The target was 50S ribosomal protein L7/L12 from unclassified Spirulinaceae.

Target sequence: MASVKVLAIVEQLKTLTLAETTELITLIETTFGVNVAPLQLKLQPPANPLTADLTSKTFAVVLEAVPTNKQAAALQIVWHASGSSLKQAKTLVQSLPSTIQAAVTFEEARTLKHRLESFGAKVTLQAAG

Starting minibinder sequence: PTRSQRLFAEAIRHLRRVAEVQADMEENGPDDPLDQRLLADNQEGAGRALFAAMEAYDEEQNS

Predicted structure:
Amino acid sequence: MASVKVLAIVEQLKTLTLAETTELITLIETTFGVNVAPLQLKLQPPANPLTADLTSKTFAVVLEAVPTNKQAAALQIVWHASGSSLKQAKTLVQSLPSTIQAAVTFEEARTLKHRLESFGAKVTLQAAG
Amino acid sequence: PTRSQRLFAEAIRHLRRVAEVQADMEENGPDDPLDQRLLADNQEGAGRALFAAMEAYDEEQNS
Repeated sequence: MASVKVLAIVEQLKTLTLAETTELITLIETTFGVNVAPLQLKLQPPANPLTADLTSKTFAVVLEAVPTNKQAAALQIVWHASGSSLKQAKTLVQSLPSTIQAAVTFEEARTLKHRLESFGAKVTLQAAG
Repeated sequence: PTRSQRLFAEAIRHLRRVAEVQADMEENGPDDPLDQRLLADNQEGAGRALFAAMEAYDEEQNS
């Protein structure tokens, strides 16, 4: 149950264009002194070393199946967890089975598996190293 | 970081996702139901985070 103030904020956000949304982000950062570093997101995603350390096991998360009516829920989780572009996340969810995480800790893999399975998705963890 | 700063950062993360969906809609048209669902979900997340952030900010000003 959302408060009246939260609903009003959401309704105003729905009216924003892309340019206005971007402007709002900048305004929040400057007005409230938030230190979100956009460039952290701009560094190239490491495409290289899966389990390069070899001192700990890492896991791959494979999405095997998603209920037909839950593709949007799965997409949101995959997009958030992977840090990939929206286009890439859509491709992964639409070409199952897909590896959505290639090398993550067991804790991260278990959390992601649990979130996906909560709405009926089928997820397999594979030790990558 | 303060409580309000962490909550504003969360709101910004949602708003950046809104912008990415909006850019996809400009390229591919607005009719993709996945885009529409993602847009709505992240707008809701941003609104909740903004409200919580403003509440925390006000509390910090009064302490």

All structures and binding outcomes here came from computational prediction, not measurement.

## Candidate 1: E20I

E20I replaced a glutamate in binder helix 1 that rested against target W79. Predicted binding was essentially unchanged, and the starting design remained the running best. Isoleucine touched the same tryptophan and found no additional partner.

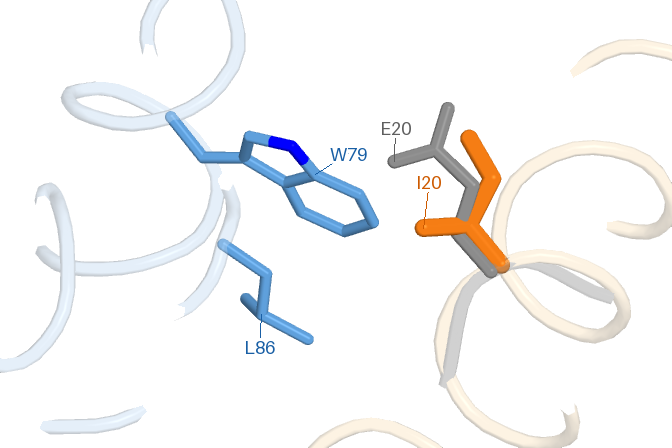
E20I beside target W79 and L86, with the old side chain gray, the new one orange and target residues blue. Dashes in these pictures mark polar contacts in a single prediction; the text counts only contacts that most of the models share.

## Candidate 2: D24E and N42Y

Binder D24, in helix 1, touched target L86 and formed a salt bridge with K90, while binder N42, in helix 2, hydrogen-bonded to target Q76. Together, D24E and N42Y gave a predicted gain and became the running best.

E24 kept both partners. Y42 lay against target Q76, W79 and H80 and hydrogen-bonded to H80, while binder L38 shifted from target W79 to L86. Tyrosine's ring and hydroxyl plausibly suited this aromatic, partly polar patch, although neither change was tested alone.

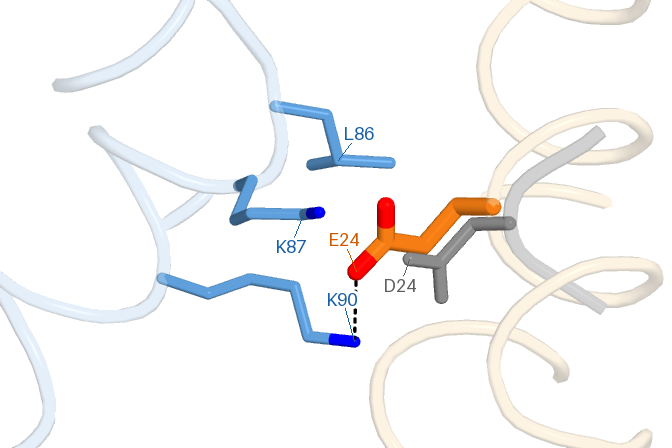
D24E with target L86, K87 and K90.

## Candidate 3: Q22W

Q22W removed a helix 1 glutamine that touched target L18 and hydrogen-bonded to target T21 and the L16 backbone. The result was a predicted loss, and the change was dropped. Tryptophan contacted target L16, T17 and L18 but made neither hydrogen bond, and binder V18 and E26 also lost contacts. Bulk was apparently a poor substitute for a well-placed amide.

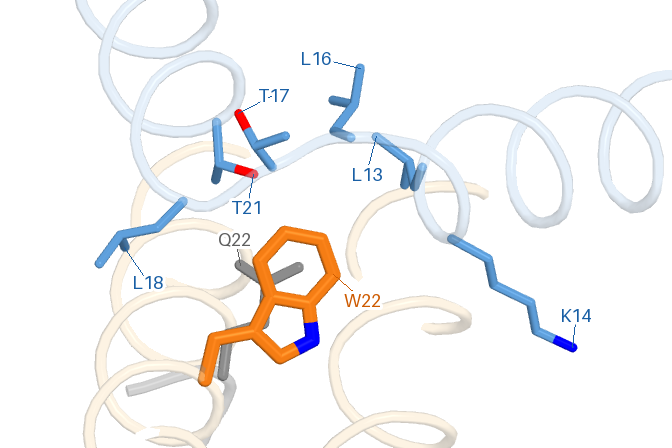
Q22W among target L16, T17, L18 and T21.

## Candidate 4: E20I

E20I was tried again, now alongside E24 and Y42, with the binder's glutamate still resting on target W79. It produced a predicted gain and joined the running best. This time isoleucine reached target L86 as well as W79, spanning two hydrophobic side chains. The contrast with candidate 1 suggested that its value depended on the surrounding changes.

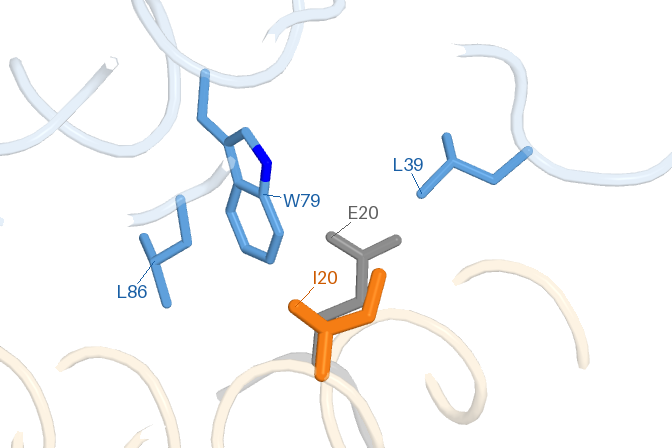
E20I with target L39, W79 and L86.

## Candidate 5: A9E and G45R

A9E altered a helix 1 alanine that grazed target V34 and V36, and G45R a helix 2 glycine without a consistent partner. The prediction showed neither gain nor loss, so neither was kept. E9 settled against both valines and R45 hydrogen-bonded to target Q76. These additions may have been offset by the loss of binder Q5's hydrogen bonds to the target backbone at F32 and G33.

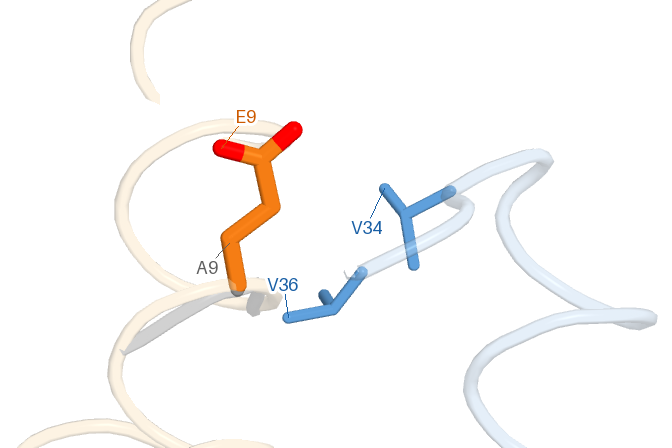
A9E beside target V34 and V36.

## Candidate 6: F51K

F51K replaced a helix 2 phenylalanine lying against target K5, V6 and I9. Predicted binding held level, and the running best stood. Lysine retained target K5 and V6 but not I9. Its aliphatic stem may have supplied enough contact to make the ring dispensable.

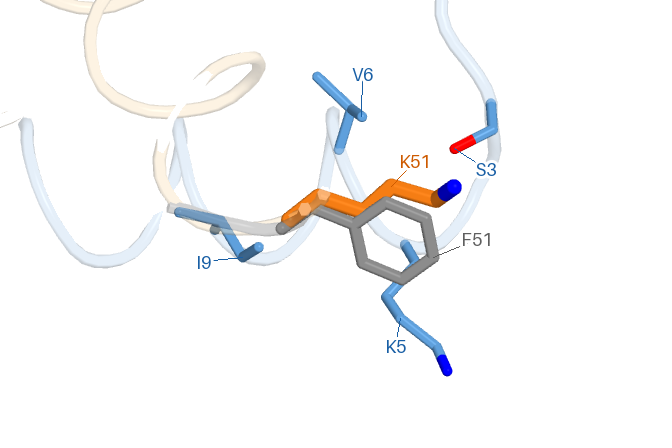
F51K near target S3, K5, V6 and I9.

## Candidate 7: G45R and Y57F

This candidate paired two helix 2 changes: G45R, at a position with no persistent contact, and Y57F, at one touching target F32. No appreciable predicted difference followed, and both were set aside. R45 again hydrogen-bonded to target Q76, without evident benefit. F57 stayed on target F32, suggesting that the tyrosine hydroxyl mattered little.

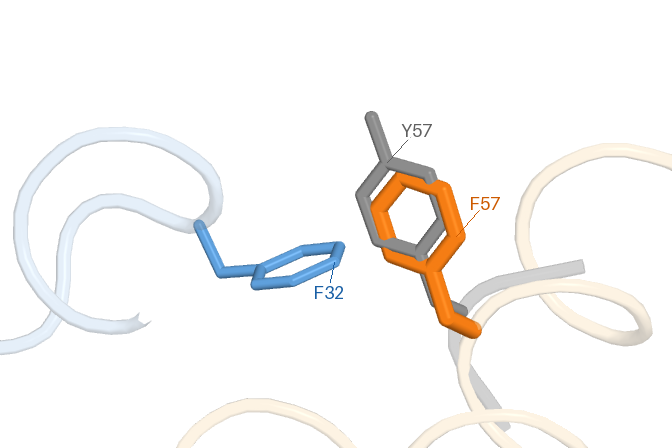
Y57F against target F32.

## Candidate 8: D32P and Y57F

Binder D32, in the loop between the helices, formed a salt bridge with target K90, and binder Y57 touched target F32. Combining D32P with Y57F brought a predicted loss, leaving the running best in place.

F57 kept its contact, but proline had no stable partner, and the salt bridge from binder E27 to target K87 also disappeared. Because Y57F had been tolerated in candidate 7, the loop change was the likelier cause.

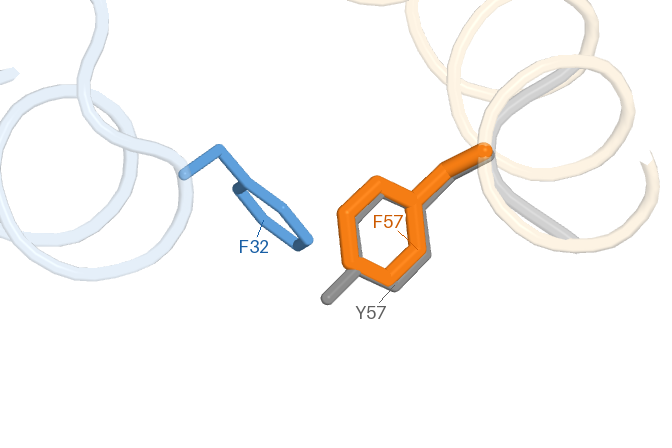
Y57F and the neighboring target F32.

## Candidate 9: F8V and Y57F

F8V shortened a helix 1 residue that contacted target I28 and F32, and Y57F again altered the binder tyrosine beside F32. The pair was discarded after a predicted loss. F57 held its contact, while V8 touched target F32 and V34 but missed I28. Binder Q5 lost its hydrogen bonds to the target backbone, and binder I12 left target I25. The large ring at position 8 probably helped seat this end of the helix.

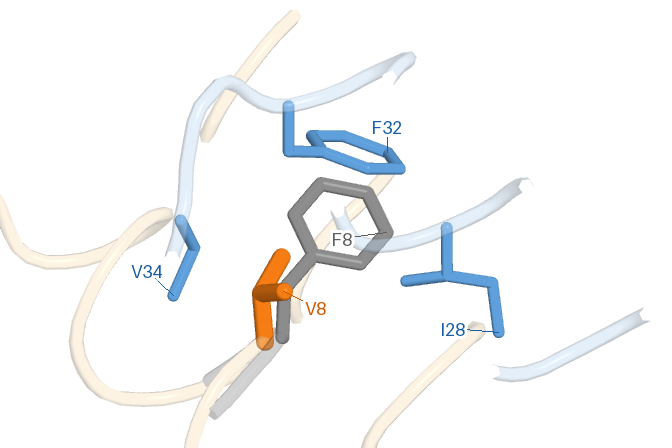
F8V with target I28, F32 and V34.

## Candidate 10: R13L and D41I

Binder R13, in helix 1, only brushed target V36, and binder D41, in helix 2, hydrogen-bonded to target Q76. R13L with D41I yielded a predicted gain, and both entered the running best. The leucine now sat against target V36, and the isoleucine traded the hydrogen bond for contact with target A72. Nonpolar side chains likely matched these small nonpolar partners better than charged ones, though the two contributions could not be separated.

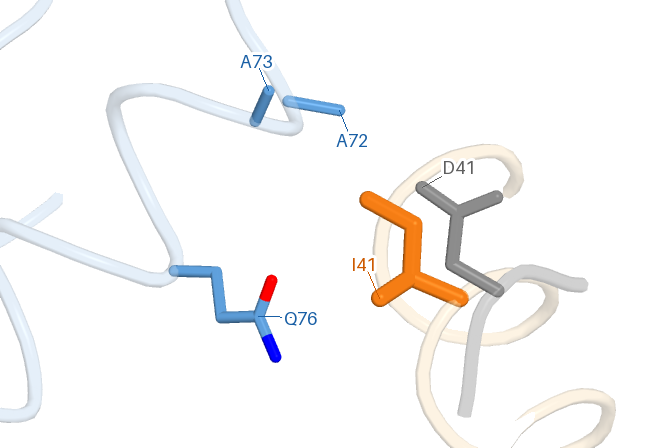
D41I beside target A72, A73 and Q76.

## Candidate 11: R17M and F51W

R17M changed a helix 1 arginine lying on target W79 and H80, and F51W enlarged the helix 2 ring touching target K5, V6 and I9. A large predicted loss followed, and neither was retained. Both new residues kept the old partners, methionine added target L39, and binder I20 lost target L86. These modest shifts did not explain the size of the loss.

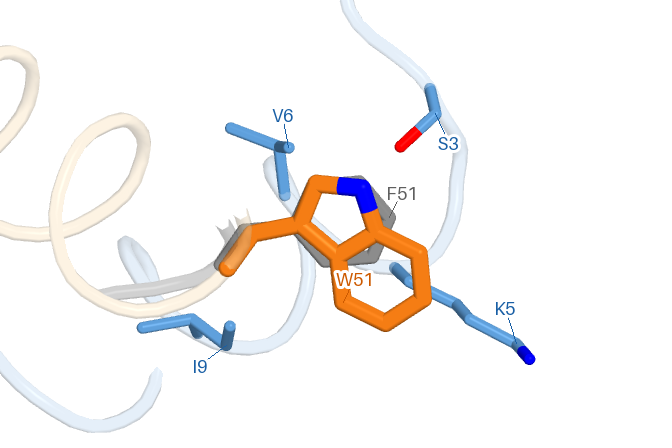
F51W near target S3, K5, V6 and I9.

## Candidate 12: A23W and E44L

Binder A23 (helix 1) and E44 (helix 2) made only marginal contact with target L18 and V10, respectively. A23W plus E44L registered a predicted loss and went no further. W23 leaned on target L18, but L44 merely skimmed target A2, V6 and V10. Hydrophobic surface left largely unburied may have been unfavorable, but the contacts gave no clear cause.

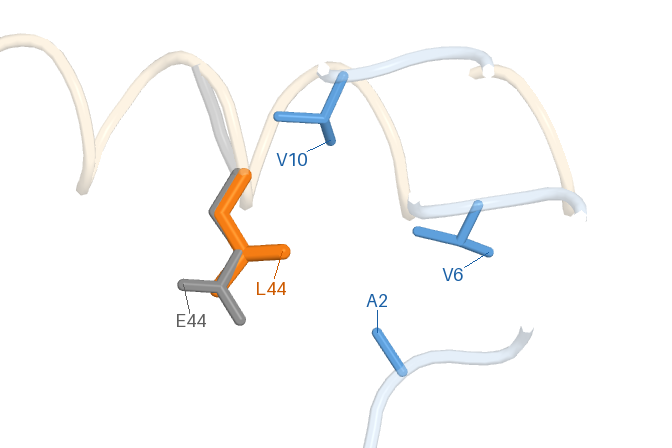
E44L with target A2, V6 and V10.

## Candidate 13: F8I and R16Q

In helix 1, F8I replaced the ring on target I28 and F32. R16Q replaced an arginine that formed a salt bridge with target E29, hydrogen-bonded to the V36 and A37 backbone, and touched V36 and L39. The predicted loss was large, and the running best was kept.

Q16 bonded to the target backbone at A37 and L39 but lacked the salt bridge. I8 kept the ring's partners, yet binder Q5 and I12 lost the same contacts as in candidate 9. Both changes could have contributed.

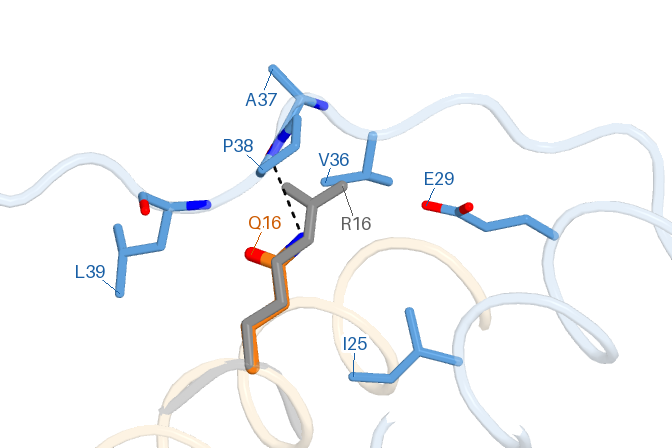
R16Q among target I25, E29, V36, A37, P38 and L39.

## Candidate 14: E44P

E44P alone replaced the helix 2 glutamate that scarcely reached target V10. It caused a large predicted loss and was rejected. Proline did contact V10, but binder I41 moved from target A72 to Q76, and binder L50 left target I9. Lacking a backbone NH, proline probably disturbed the middle of the helix.

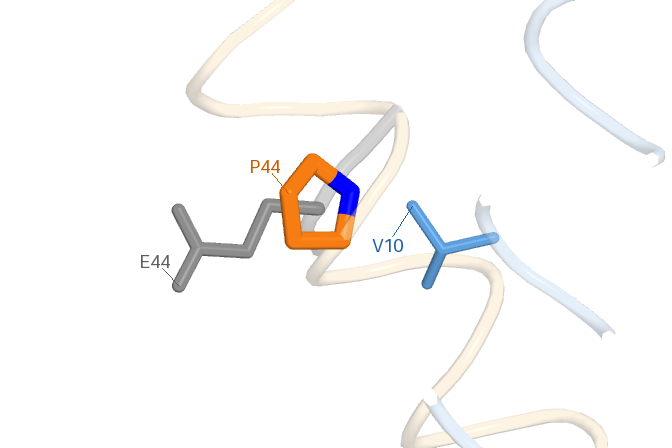
E44P beside target V10.

## Candidate 15: I20A and D32S

I20A trimmed the helix 1 residue spanning target W79 and L86, while D32S removed the loop charge paired with target K90. This candidate suffered a large predicted loss and was not carried forward. Alanine reached only W79, and serine made no lasting contact. Candidates 4 and 8 suggested that both the missing L86 contact and the broken salt bridge could have mattered.

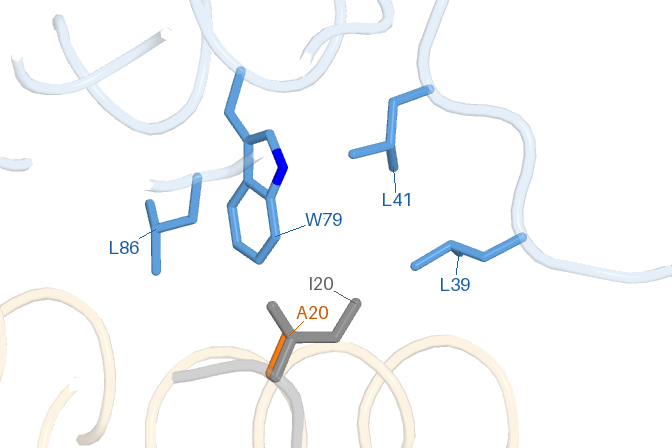
I20A with target L39, L41, W79 and L86.

## Candidate 16: I12T and L50I

Binder I12, in helix 1, nestled among target I25, I28, E29, V34 and V36, and binder L50, in helix 2, touched target I9 and L13. I12T with L50I led to a predicted loss, so both were dropped. I50 preserved its contacts, whereas T12 held only target I25 and I28. The smaller, polar threonine in a mostly hydrophobic site was the more probable cause.

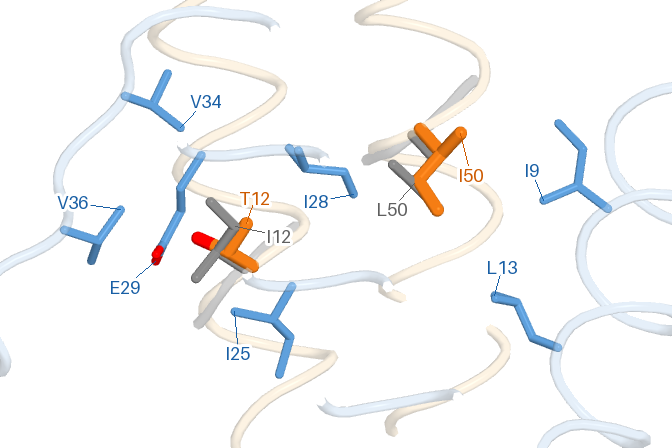
I12T and L50I with target I9, L13, I25, I28, E29, V34 and V36.

## Candidate 17: A46I and F51W

In helix 2, A46I enlarged an alanine that grazed target L13, and F51W enlarged the ring on target K5, V6 and I9. The outcome was a large predicted loss, and neither change was adopted.

I46 engaged target L13, and W51 exchanged target I9 for A2. Farther away, binder I20 lost target L86, and binder E24 lost its salt bridge to target K90. Added bulk may have shifted the binder. F51W had also accompanied the loss in candidate 11 but was never tested alone.

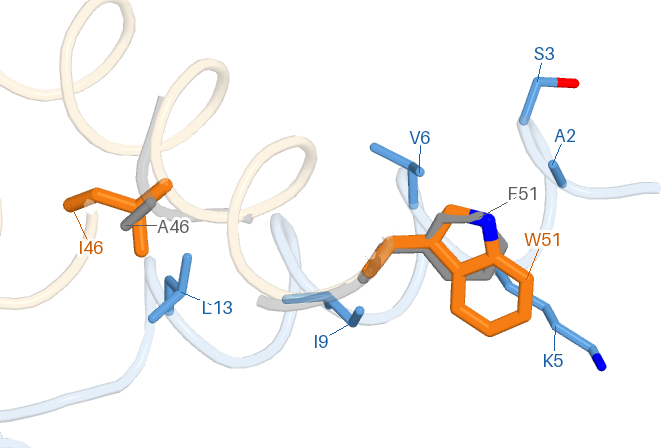
F51W and A46I near target A2, K5, V6, I9 and L13.

## The final design and what the predictions favored

Candidate 10 was the overall best. It carried R13L, E20I, D24E, D41I and N42Y, and showed a large predicted gain over the start, with a confidently modelled interface.

Final sequence: PTRSQRLFAEAILHLRRVAIVQAEMEENGPDDPLDQRLLAIYQEGAGRALFAAMEAYDEEQNS

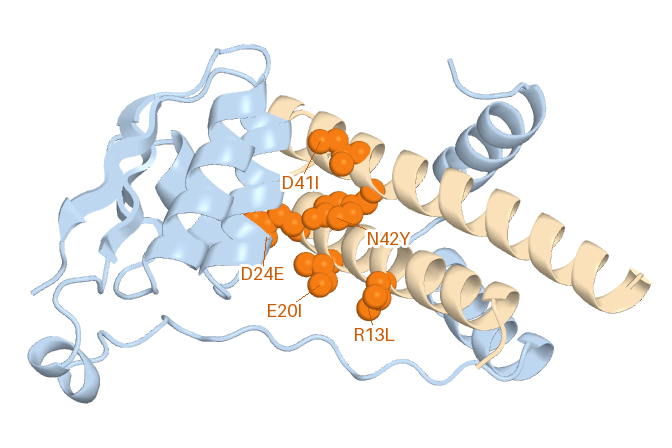
The final complex, with the target pale blue, the binder pale orange and side chains that differ from the start as orange spheres.

The predictions favored hydrophobic side chains along helix 1, where binder F8, I12, L13 and L15 covered the target surface from T21 to V36. On the target patch from A72 to L86, they favored binder I20 spanning W79 and L86, nonpolar L34, L38 and I41, and an aromatic Y42 that could also hydrogen-bond. The preferred polar anchors were binder Q5 and Q22 bonding to the target backbone, binder R16 pairing with target E29, and acidic binder residues at 24, 32 and 35 around target K90.

The predictions disfavored proline at binder position 44 and tryptophan at 22. On the weaker evidence of paired changes, they also disfavored smaller residues at 8, 12 and 20, loss of charge at 16, 17 or 32, and tryptophan at 51. Extra contacts alone did not ensure a predicted gain, particularly when existing hydrogen bonds or salt bridges were lost.